Shaping a nanobody to fit a bacterial cupin

How does a binder grip a surface where glycines and prolines offer little side chain to hold, and acidic and basic residues lie close together? That is the problem posed by this site on a cupin type-2 domain-containing protein from the Terrabacteria group. The binder is a nanobody, with binding loops CDR1, CDR2 and CDR3 on a supporting framework. Every structure here is predicted, and every effect on binding is computed from those structures rather than measured.

Target sequence: MTTPQIKVFRGEDHSQPDTEQTSGMSRQELAATASSWVGMVRISPGMVSGWHHQGDNDSYIYVVSGRARGEFGSGGKEHVEAGPGEVIHVPKHIVHREINPADQETLTFLVRVGLEPYVVNVDGPQG

Starting nanobody: QVQLQESGGGLVQPGGSLRLSCAASGSIDSNTTVGWYRQDPGKGRELVALINFNDNPFYAGSVKGRFTISRDNAKNTVYLEMSSLKPEDTAVYYCNAIVIENGRVDGEFWGQGTQVTVSS

Co-folded model of the target and the binder:
Amino acid sequence: MTTPQIKVFRGEDHSQPDTEQTSGMSRQELAATASSWVGMVRISPGMVSGWHHQGDNDSYIYVVSGRARGEFGSGGKEHVEAGPGEVIHVPKHIVHREINPADQETLTFLVRVGLEPYVVNVDGPQG
Amino acid sequence: QVQLQESGGGLVQPGGSLRLSCAASGSIDSNTTVGWYRQDPGKGRELVALINFNDNPFYAGSVKGRFTISRDNAKNTVYLEMSSLKPEDTAVYYCNAIVIENGRVDGEFWGQGTQVTVSS
């Protein structure tokens, strides 16, 4: 009989980045299951992502260091900002983008819950 | 208030080169992140390249090694040198500028776009 086991996933064992990243935004997978992904995300100063949504996925983003800004809403006019120890929740289907407005690297811990597709690029928020 | 004007688009054969320019009509200095996005018909805009307020460039994986972003602060102009162009690079290219003050976004500006067509 096989039982589930408690595991430790170590960042040093996952040195390969996720596919198709920009040079200013890297993802390091720590763990994944059939319906979840957990990893570290590093965002260079002044980096701005494109507008996108995550389909049927929720994301929870814990800021380890630096600052993170999310933009969303009608015309892209709404925003949130978070610093160390704070969590950003990005709901399913919400069109948004990420920005590092600080002059230092932002390090976050990301938990994504759901199945493919994970990223759908769009022209921008509907206004 | 900043206005952005793109130029340099056009029709080019596969393997060819183009240089896009984005001229700013207002004061854009080292507190501004500028970049290029592109949009295929029927799809959303995607980031191509940007250069942050510290003059560090970033590139999408699909253009790395083929495109080079640079800026000339004296002329308030940003350039995108495109080489080894492929049909999949066909898109409207937009210039974007984001002003950052005290670690916060203070404003965002877009150009009107310039068409790049890569076709034999």
């Amino acid at each position: 009989m096989t039982t589930p086991q408690i595991k430790v996933f170590r960042g040093e064992d996952h040195s390969q980045p996720d596919t198709e990243q920009t040079s200013g935004m890297s993802r390091q997978e720590l763990a994944a299951t059939a319906s979840s992904w957990v990893g570290m995300v590093r965002i260079s100063p002044g980096m701005v992502s494109g507008w996108h949504h995550q389909g049927d996925n929720d994301s929870y983003i814990y800021v380890v260091s630096g600052r993170a800004r999310g933009e969303f809403g009608s015309g892209g006019k709404e925003h949130v900002e978070a610093g160390p120890g704070e969590v950003i929740h990005v709901p399913k289907h919400i069109v948004h983008r990420e920005i590092n407005p600080a002059d230092q690297e932002t390090l976050t811990f990301l938990v994504r819950v759901g199945l493919e597709p994970y990223v759908v690029n769009v022209d921008g928020p509907q206004g | 208030q900043v206005q952005l004007q793109e130029s340099g688009g056009g029709l080019v054969q596969p393997g060819g080169s183009l240089r896009l320019s984005c001229a700013a009509s207002g004061s854009i200095d080292s507190n501004t992140t500028v970049g290029w996005y592109r949009q295929d018909p029927g799809k959303g805009r995607e980031l191509v390249a940007l250069i942050n307020f510290n003059d560090n460039p970033f590139y999408a994986g699909s253009v790395k090694g083929r495109f080079t972003i640079s800026r000339d602060n004296a002329k308030n102009t940003v350039y995108l040198e495109m080489s080894s162009l492929k049909p999949e690079d066909t898109a409207v290219y937009y210039c974007n500028a984001i002003v950052i003050e005290n670690g916060r976004v203070d404003g965002e500006f877009w150009g009107q776009g310039t068409q790049v067509t890569v076709s034999s």

Numbering is sequential along each chain. Each round mutates the parent, the best nanobody so far, which is replaced only when a variant outranks it.

Q: Does Phe53Val improve complementarity with the target?

A: No, predicted binding worsens greatly. The parent's Phe53, in CDR2, lies against the target's Pro45, Gly46 and Asp103. With valine, no reliable complex emerges. A short, branched side chain probably cannot cover this loop as a flat ring does.

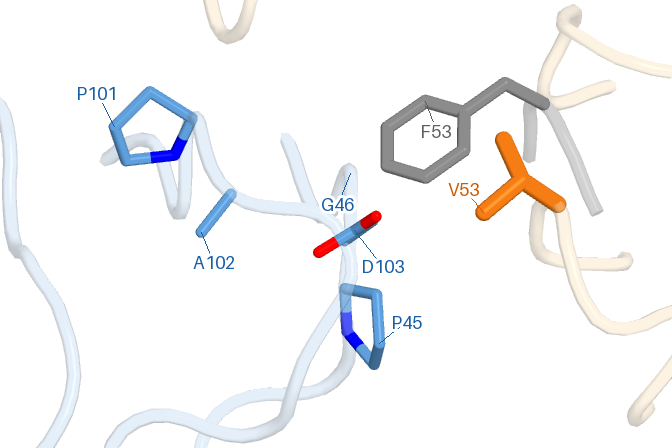
Phe53Val near target Pro45, Gly46 and Asp103, with the old side chain gray, the new one orange and target residues blue. Each close-up shows one of several predicted models, with close polar atoms joined by dashes; some don't hold up in repeat predictions, and the text doesn't count them.

Q: Is Phe53Tyr/Arg104Lys likely to strengthen binding?

A: No, it probably weakens it severely, and the nanobody's placement becomes uncertain. Tyrosine adds a hydroxyl to the ring that meets the target's Pro45 and Gly46. Lysine keeps the charge of CDR3's Arg104 but alters the group that pairs with target Glu81. Either mutation could be responsible.

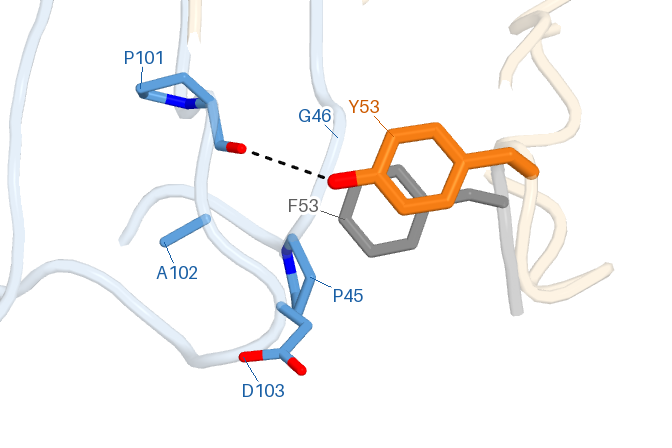
Phe53Tyr beside target Pro45, Gly46 and Asp103.

Q: Should I expect Asn52Thr/Glu108Asp to leave binding intact, or change it?

A: Expect a change for the better, and this variant becomes the parent. In CDR2, Thr52 gives up asparagine's hydrogen bond to the target's Pro45 backbone but stays against Gly46. In CDR3, Asp108 keeps the salt bridge to target Arg97 while shedding glutamate's close approach to target Glu71, which plausibly relieves repulsion.

Elsewhere, the binder's Thr33 gains a hydrogen bond to the Gly46 backbone and its Phe58 reaches target Ser23, though its Arg104 loses the Glu81 salt bridge. This round alone cannot divide the credit.

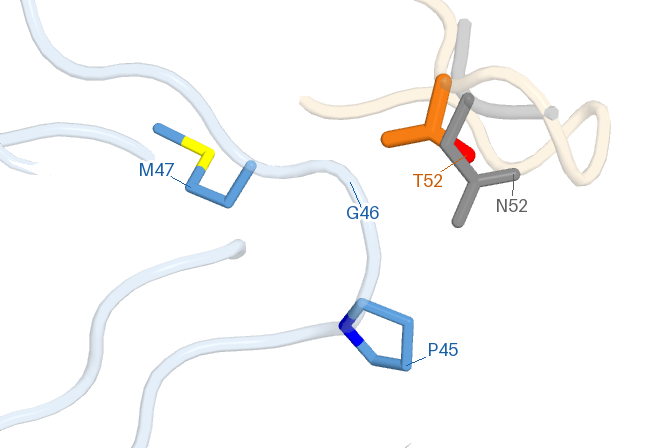
Asn52Thr beside target Pro45, Gly46 and Met47.

Q: True or false: Phe58Gln makes the nanobody a weaker binder.

A: True, it is predicted to be far weaker. Phe58, in CDR2, spreads across the target's Ser23, Gly24 and Ser44. Glutamine replaces that coverage with a hydrogen bond to Ser44, apparently poor compensation for a broad ring resting on small residues.

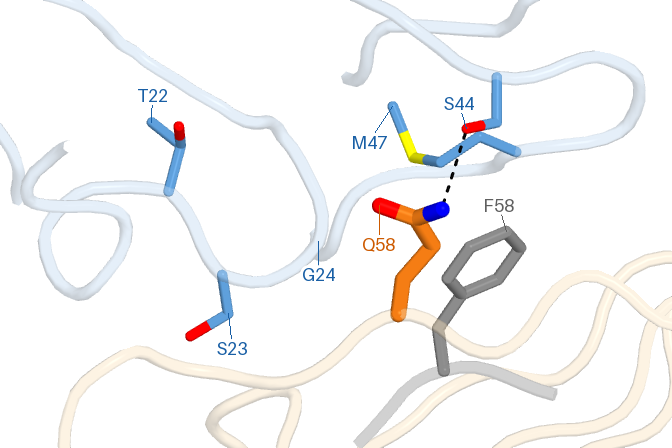
Phe58Gln among target Ser23, Gly24, Ser44 and Met47.

Q: Thr52Ala/Asp108Gln: good idea or bad idea for binding?

A: Bad idea by the prediction; binding drops steeply, with no dependable docking. Alanine trims the side chain touching target Gly46, and glutamine removes the charge facing target Arg97. Both could matter, and their effects are not separated here.

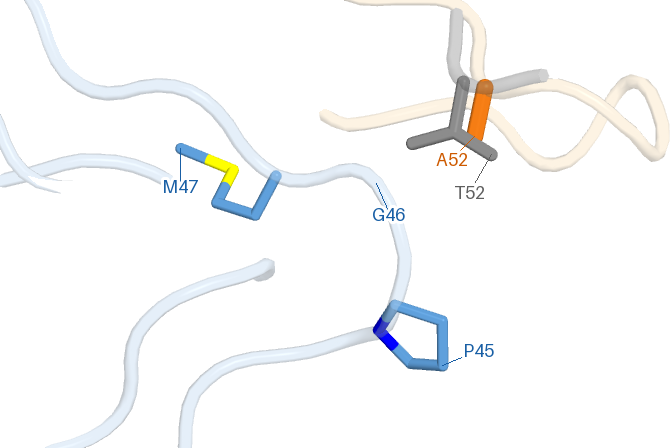
Thr52Ala, laid onto the parent's pose, near target Pro45, Gly46 and Met47.

Q: Does Ile98Val hurt binding?

A: No, it is predicted to help, and it joins the parent. This CDR3 position touches the target's Val48 before and after losing a methylene group. The binder's Thr33 now meets Val48 too, and framework Arg45 regains a backbone hydrogen bond with target Val122. The smaller side chain may let the surfaces settle closer.

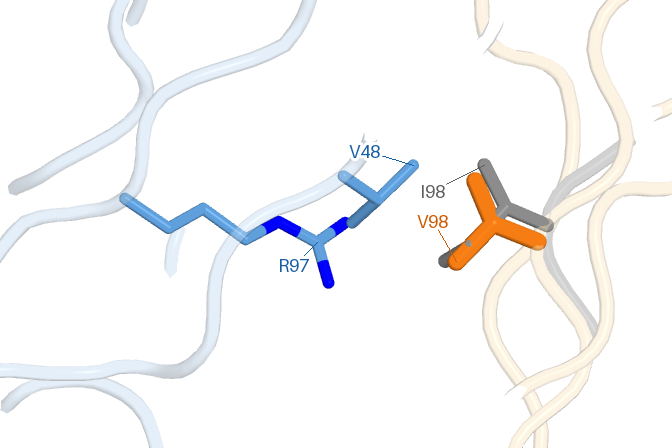
Ile98Val beside target Val48 and Arg97.

Q: Does Leu50Arg improve complementarity with the target?

A: No, modelled binding is much worse, and no convincing arrangement is found. Leu50, in CDR2, nestles against the target's Met47 and Val48. Arginine brings extra length and a charge to that nonpolar patch, which probably accommodates neither.

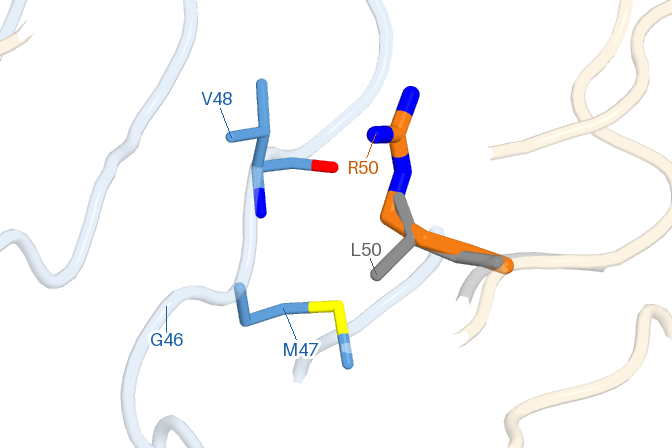
Leu50Arg beside target Gly46, Met47 and Val48.

Q: Is Ile100Thr likely to strengthen binding?

A: No, it probably weakens it a great deal. Ile100, in CDR3, leans on the target's Pro101, and with threonine the complex cannot be modelled with confidence. Threonine keeps the branching but is smaller and more polar, presumably a poorer partner for proline's hydrocarbon ring.

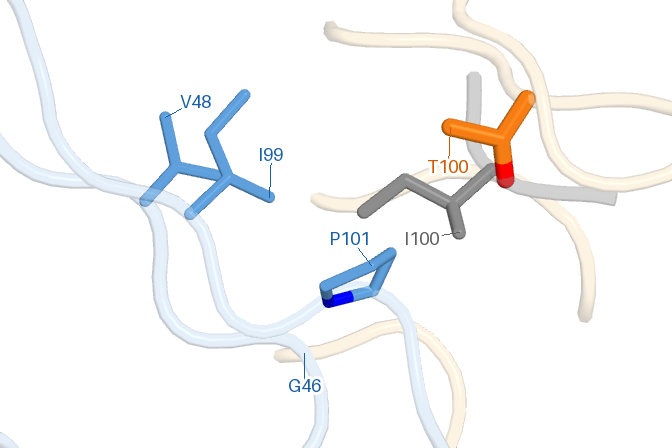
Ile100Thr, laid onto the parent's pose, near target Val48, Ile99 and Pro101.

Q: Should I expect Val105Asp/Asp108Glu to leave binding intact, or change it?

A: Expect a large change for the worse, with the binding mode left unresolved. Val105, in CDR3, rests against the target's Arg69 and Ile99. Aspartate might seem to suit the arginine, but it also puts a charge beside isoleucine. Meanwhile, glutamate lengthens the acid facing target Arg97, so neither mutation can be singled out.

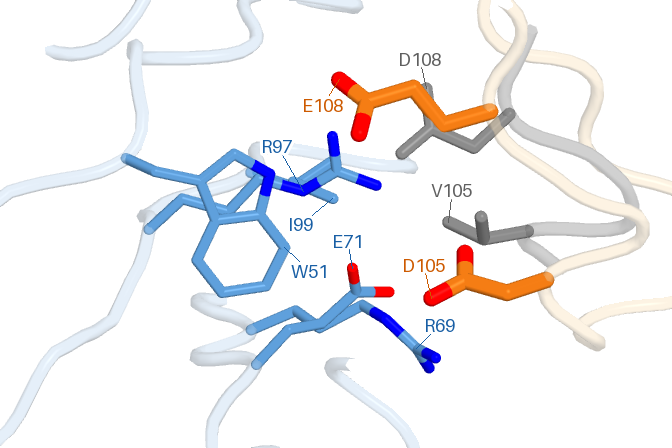
Val105Asp/Asp108Glu, laid onto the parent's pose, near target Arg69, Glu71, Arg97 and Ile99.

Q: True or false: Asp108Glu alone makes the nanobody a weaker binder.

A: True, it is computed to be weaker. The salt bridge to target Arg97 survives, but the binder's Arg45 loses its hold on target Val122 and Asp123, and its Val105 leaves target Arg69. The longer acid may shift how the nanobody sits. The previous round's larger drop suggests that Val105Asp adds a cost of its own.

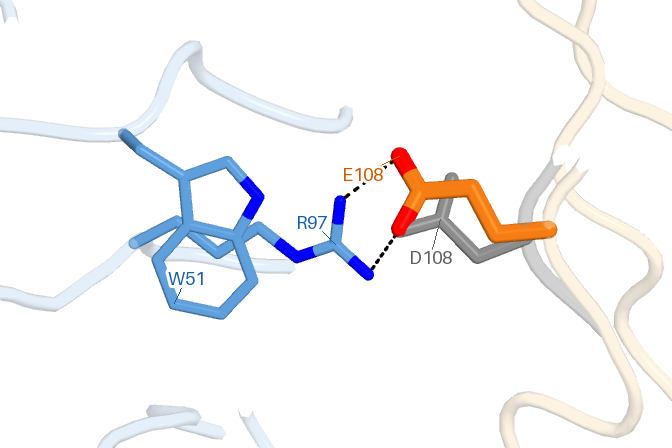
Asp108Glu beside target Trp51 and Arg97.

Q: Phe53Met/Val105Trp: good idea or bad idea for binding?

A: Bad idea in the model; binding falls sharply and no trustworthy complex forms. Methionine replaces the ring over target Gly46 with a flexible chain, while tryptophan adds considerable bulk where valine meets target Arg69 and Ile99. Lost coverage, crowding or both could explain it.

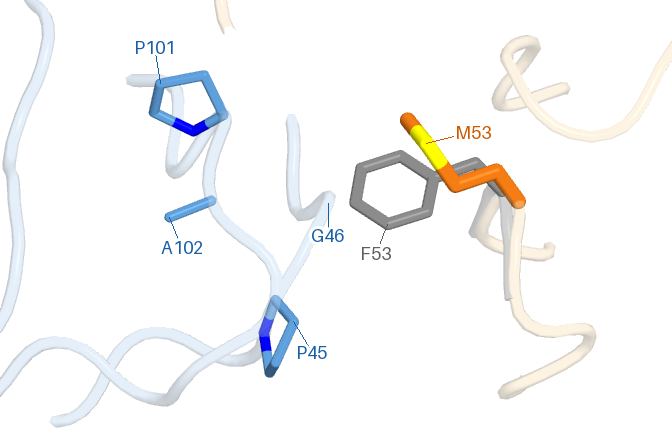
Phe53Met, laid onto the parent's pose, near target Pro45, Gly46 and Pro101.

Q: Does Asp108Gln alone hurt binding?

A: Yes, it is predicted to hurt badly, leaving the nanobody without a well-defined position. Glutamine cannot form aspartate's salt bridge with target Arg97. Since similarly sized glutamate costs less, charge appears to matter more than length. This mutation could also account for the Thr52Ala/Asp108Gln result by itself.

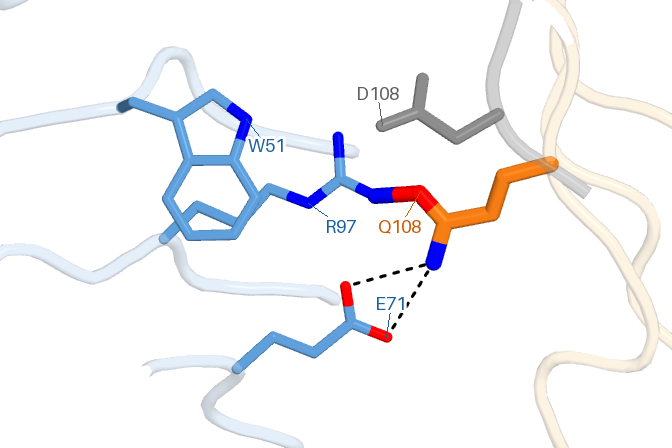
Asp108Gln beside target Trp51, Glu71 and Arg97.

Q: Does Thr52Ser/Tyr59Ala improve complementarity with the target?

A: No, predicted binding worsens. Ser52 still touches target Gly46. In CDR2, Ala59 still hydrogen-bonds through its backbone to target Ser23, but tyrosine's backbone-to-backbone link with that residue is gone. The binder's Arg45 also loses its bond to target Val122, and its Val105 parts from target Ile99. The loosening cannot be assigned to either mutation alone.

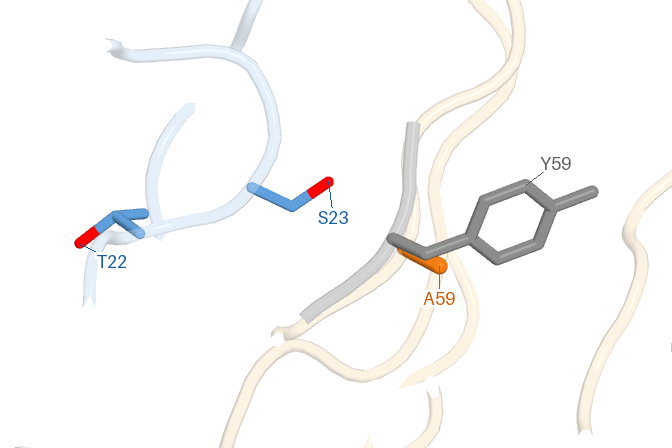
Tyr59Ala beside target Thr22 and Ser23.

Q: Is Thr52Val likely to strengthen binding?

A: No, it probably weakens it drastically, and no credible docking remains. Valine nearly matches the shape of the threonine lying against target Gly46, but has a methyl in place of the hydroxyl. Polarity therefore seems important, perhaps for CDR2's own shape, although the contacts with the target do not explain why.

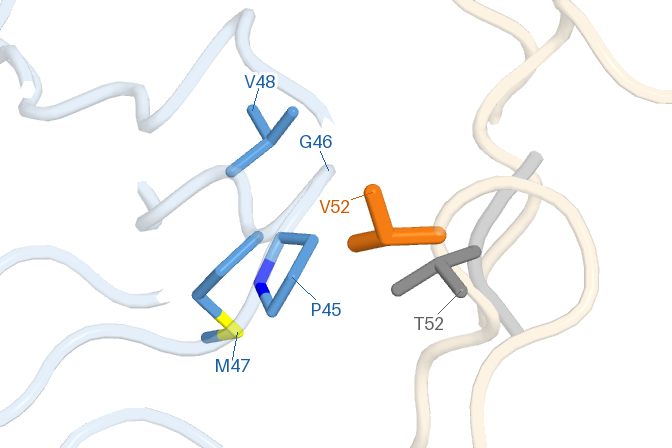
Thr52Val, laid onto the parent's pose, near target Pro45, Gly46 and Met47.

Q: Should I expect Thr33Ser/Gly103Ala to leave binding intact, or change it?

A: Expect a change for the worse. In CDR1, Ser33 keeps the hydrogen bond to the target's Gly46 backbone but, lacking threonine's methyl, loses contact with Val48. In CDR3, Ala103 only grazes target Glu81 and Pro101, as glycine does, and now brushes Arg67. The binder's Leu50 also slips off Val48, and its Arg45 loses the bond to target Val122. Thinner packing around Val48 is a plausible cause, but the alanine may contribute.

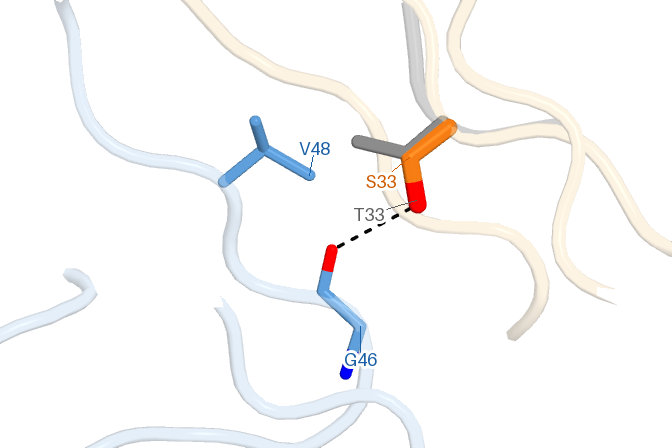
Thr33Ser beside target Gly46 and Val48.

Q: True or false: Thr52Asn makes the nanobody a weaker binder.

A: True, the model has it weaker. Asparagine restores the hydrogen bond to the target's Pro45 backbone and still touches Gly46, yet the binder's Val105 loses contact with target Arg69. A local bond apparently need not improve the overall fit, and compact, polar threonine seems to suit this spot better.

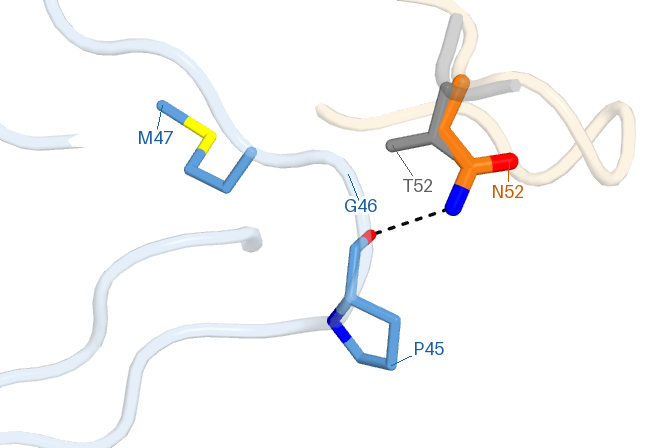
Thr52Asn beside target Pro45, Gly46 and Met47.

Q: Phe53Met alone: good idea or bad idea for binding?

A: Bad idea; predicted binding drops heavily. Methionine only skims target Gly46, where phenylalanine lies snugly. Farther away, the binder's Val105 loses target Arg69 and Ile99, and its Arg45 loses the bond to target Val122. As with valine, the result suggests that the flat ring helps seat the whole nanobody. It also leaves the effect of Val105Trp unknown.

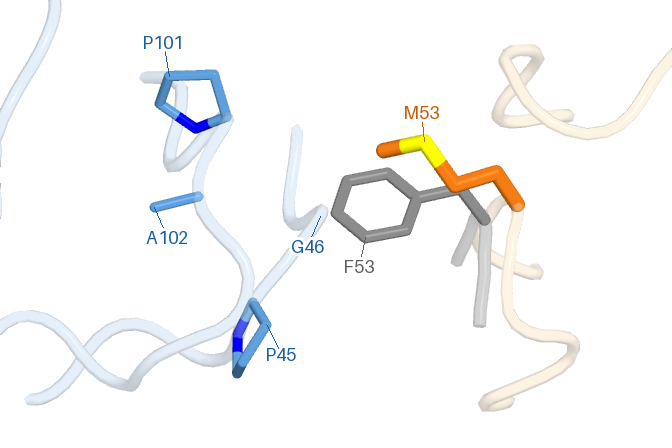
Phe53Met beside target Pro45, Gly46 and Pro101.

The best design overall carries Asn52Thr/Ile98Val/Glu108Asp. It is predicted to bind far better than the starting nanobody, although confidence in its modelled interface is only moderate.

Final nanobody: QVQLQESGGGLVQPGGSLRLSCAASGSIDSNTTVGWYRQDPGKGRELVALITFNDNPFYAGSVKGRFTISRDNAKNTVYLEMSSLKPEDTAVYYCNAVVIENGRVDGDFWGQGTQVTVSS

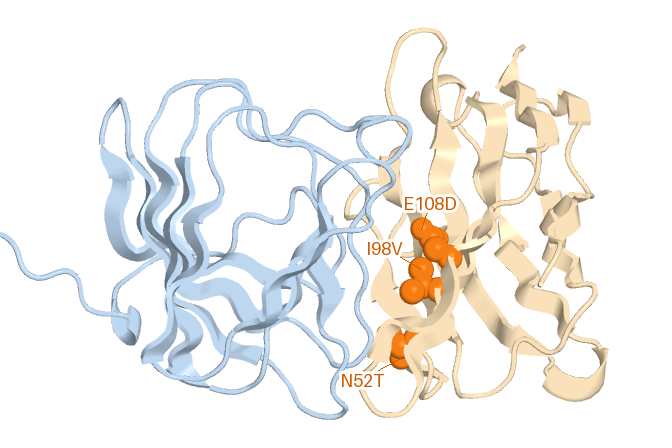
The final complex, with the target pale blue, the nanobody pale orange and side chains that differ from the start as orange spheres.

What does this target want from a binder? The predictions favor flat rings over its glycine-containing loops, with the binder's Phe53 on target Gly46 and Phe58 across target Ser23, Gly24 and Ser44. They favor modest nonpolar side chains nearby: Leu50 against target Met47 and Val48, Val98 against Val48, Ile100 against Pro101 and, less certainly, Val105 against Arg69 and Ile99.

Among the binder's polar positions, they favor threonine at 52 and a short acid, Asp108, facing target Arg97. Thr33 and Tyr59 look worth keeping, though each is changed only in a pair. The framework contributes as well, with Tyr37 meeting target Gly50, Gln39 bonding to Asp123 and Arg45 to Val122, none of them tested by mutation.

The predictions argue against giving up either phenylalanine ring, putting charge or polarity into the nonpolar contacts, removing the polarity at binder position 52, and lengthening or neutralizing Asp108. They also caution against trading a good fit for an extra hydrogen bond.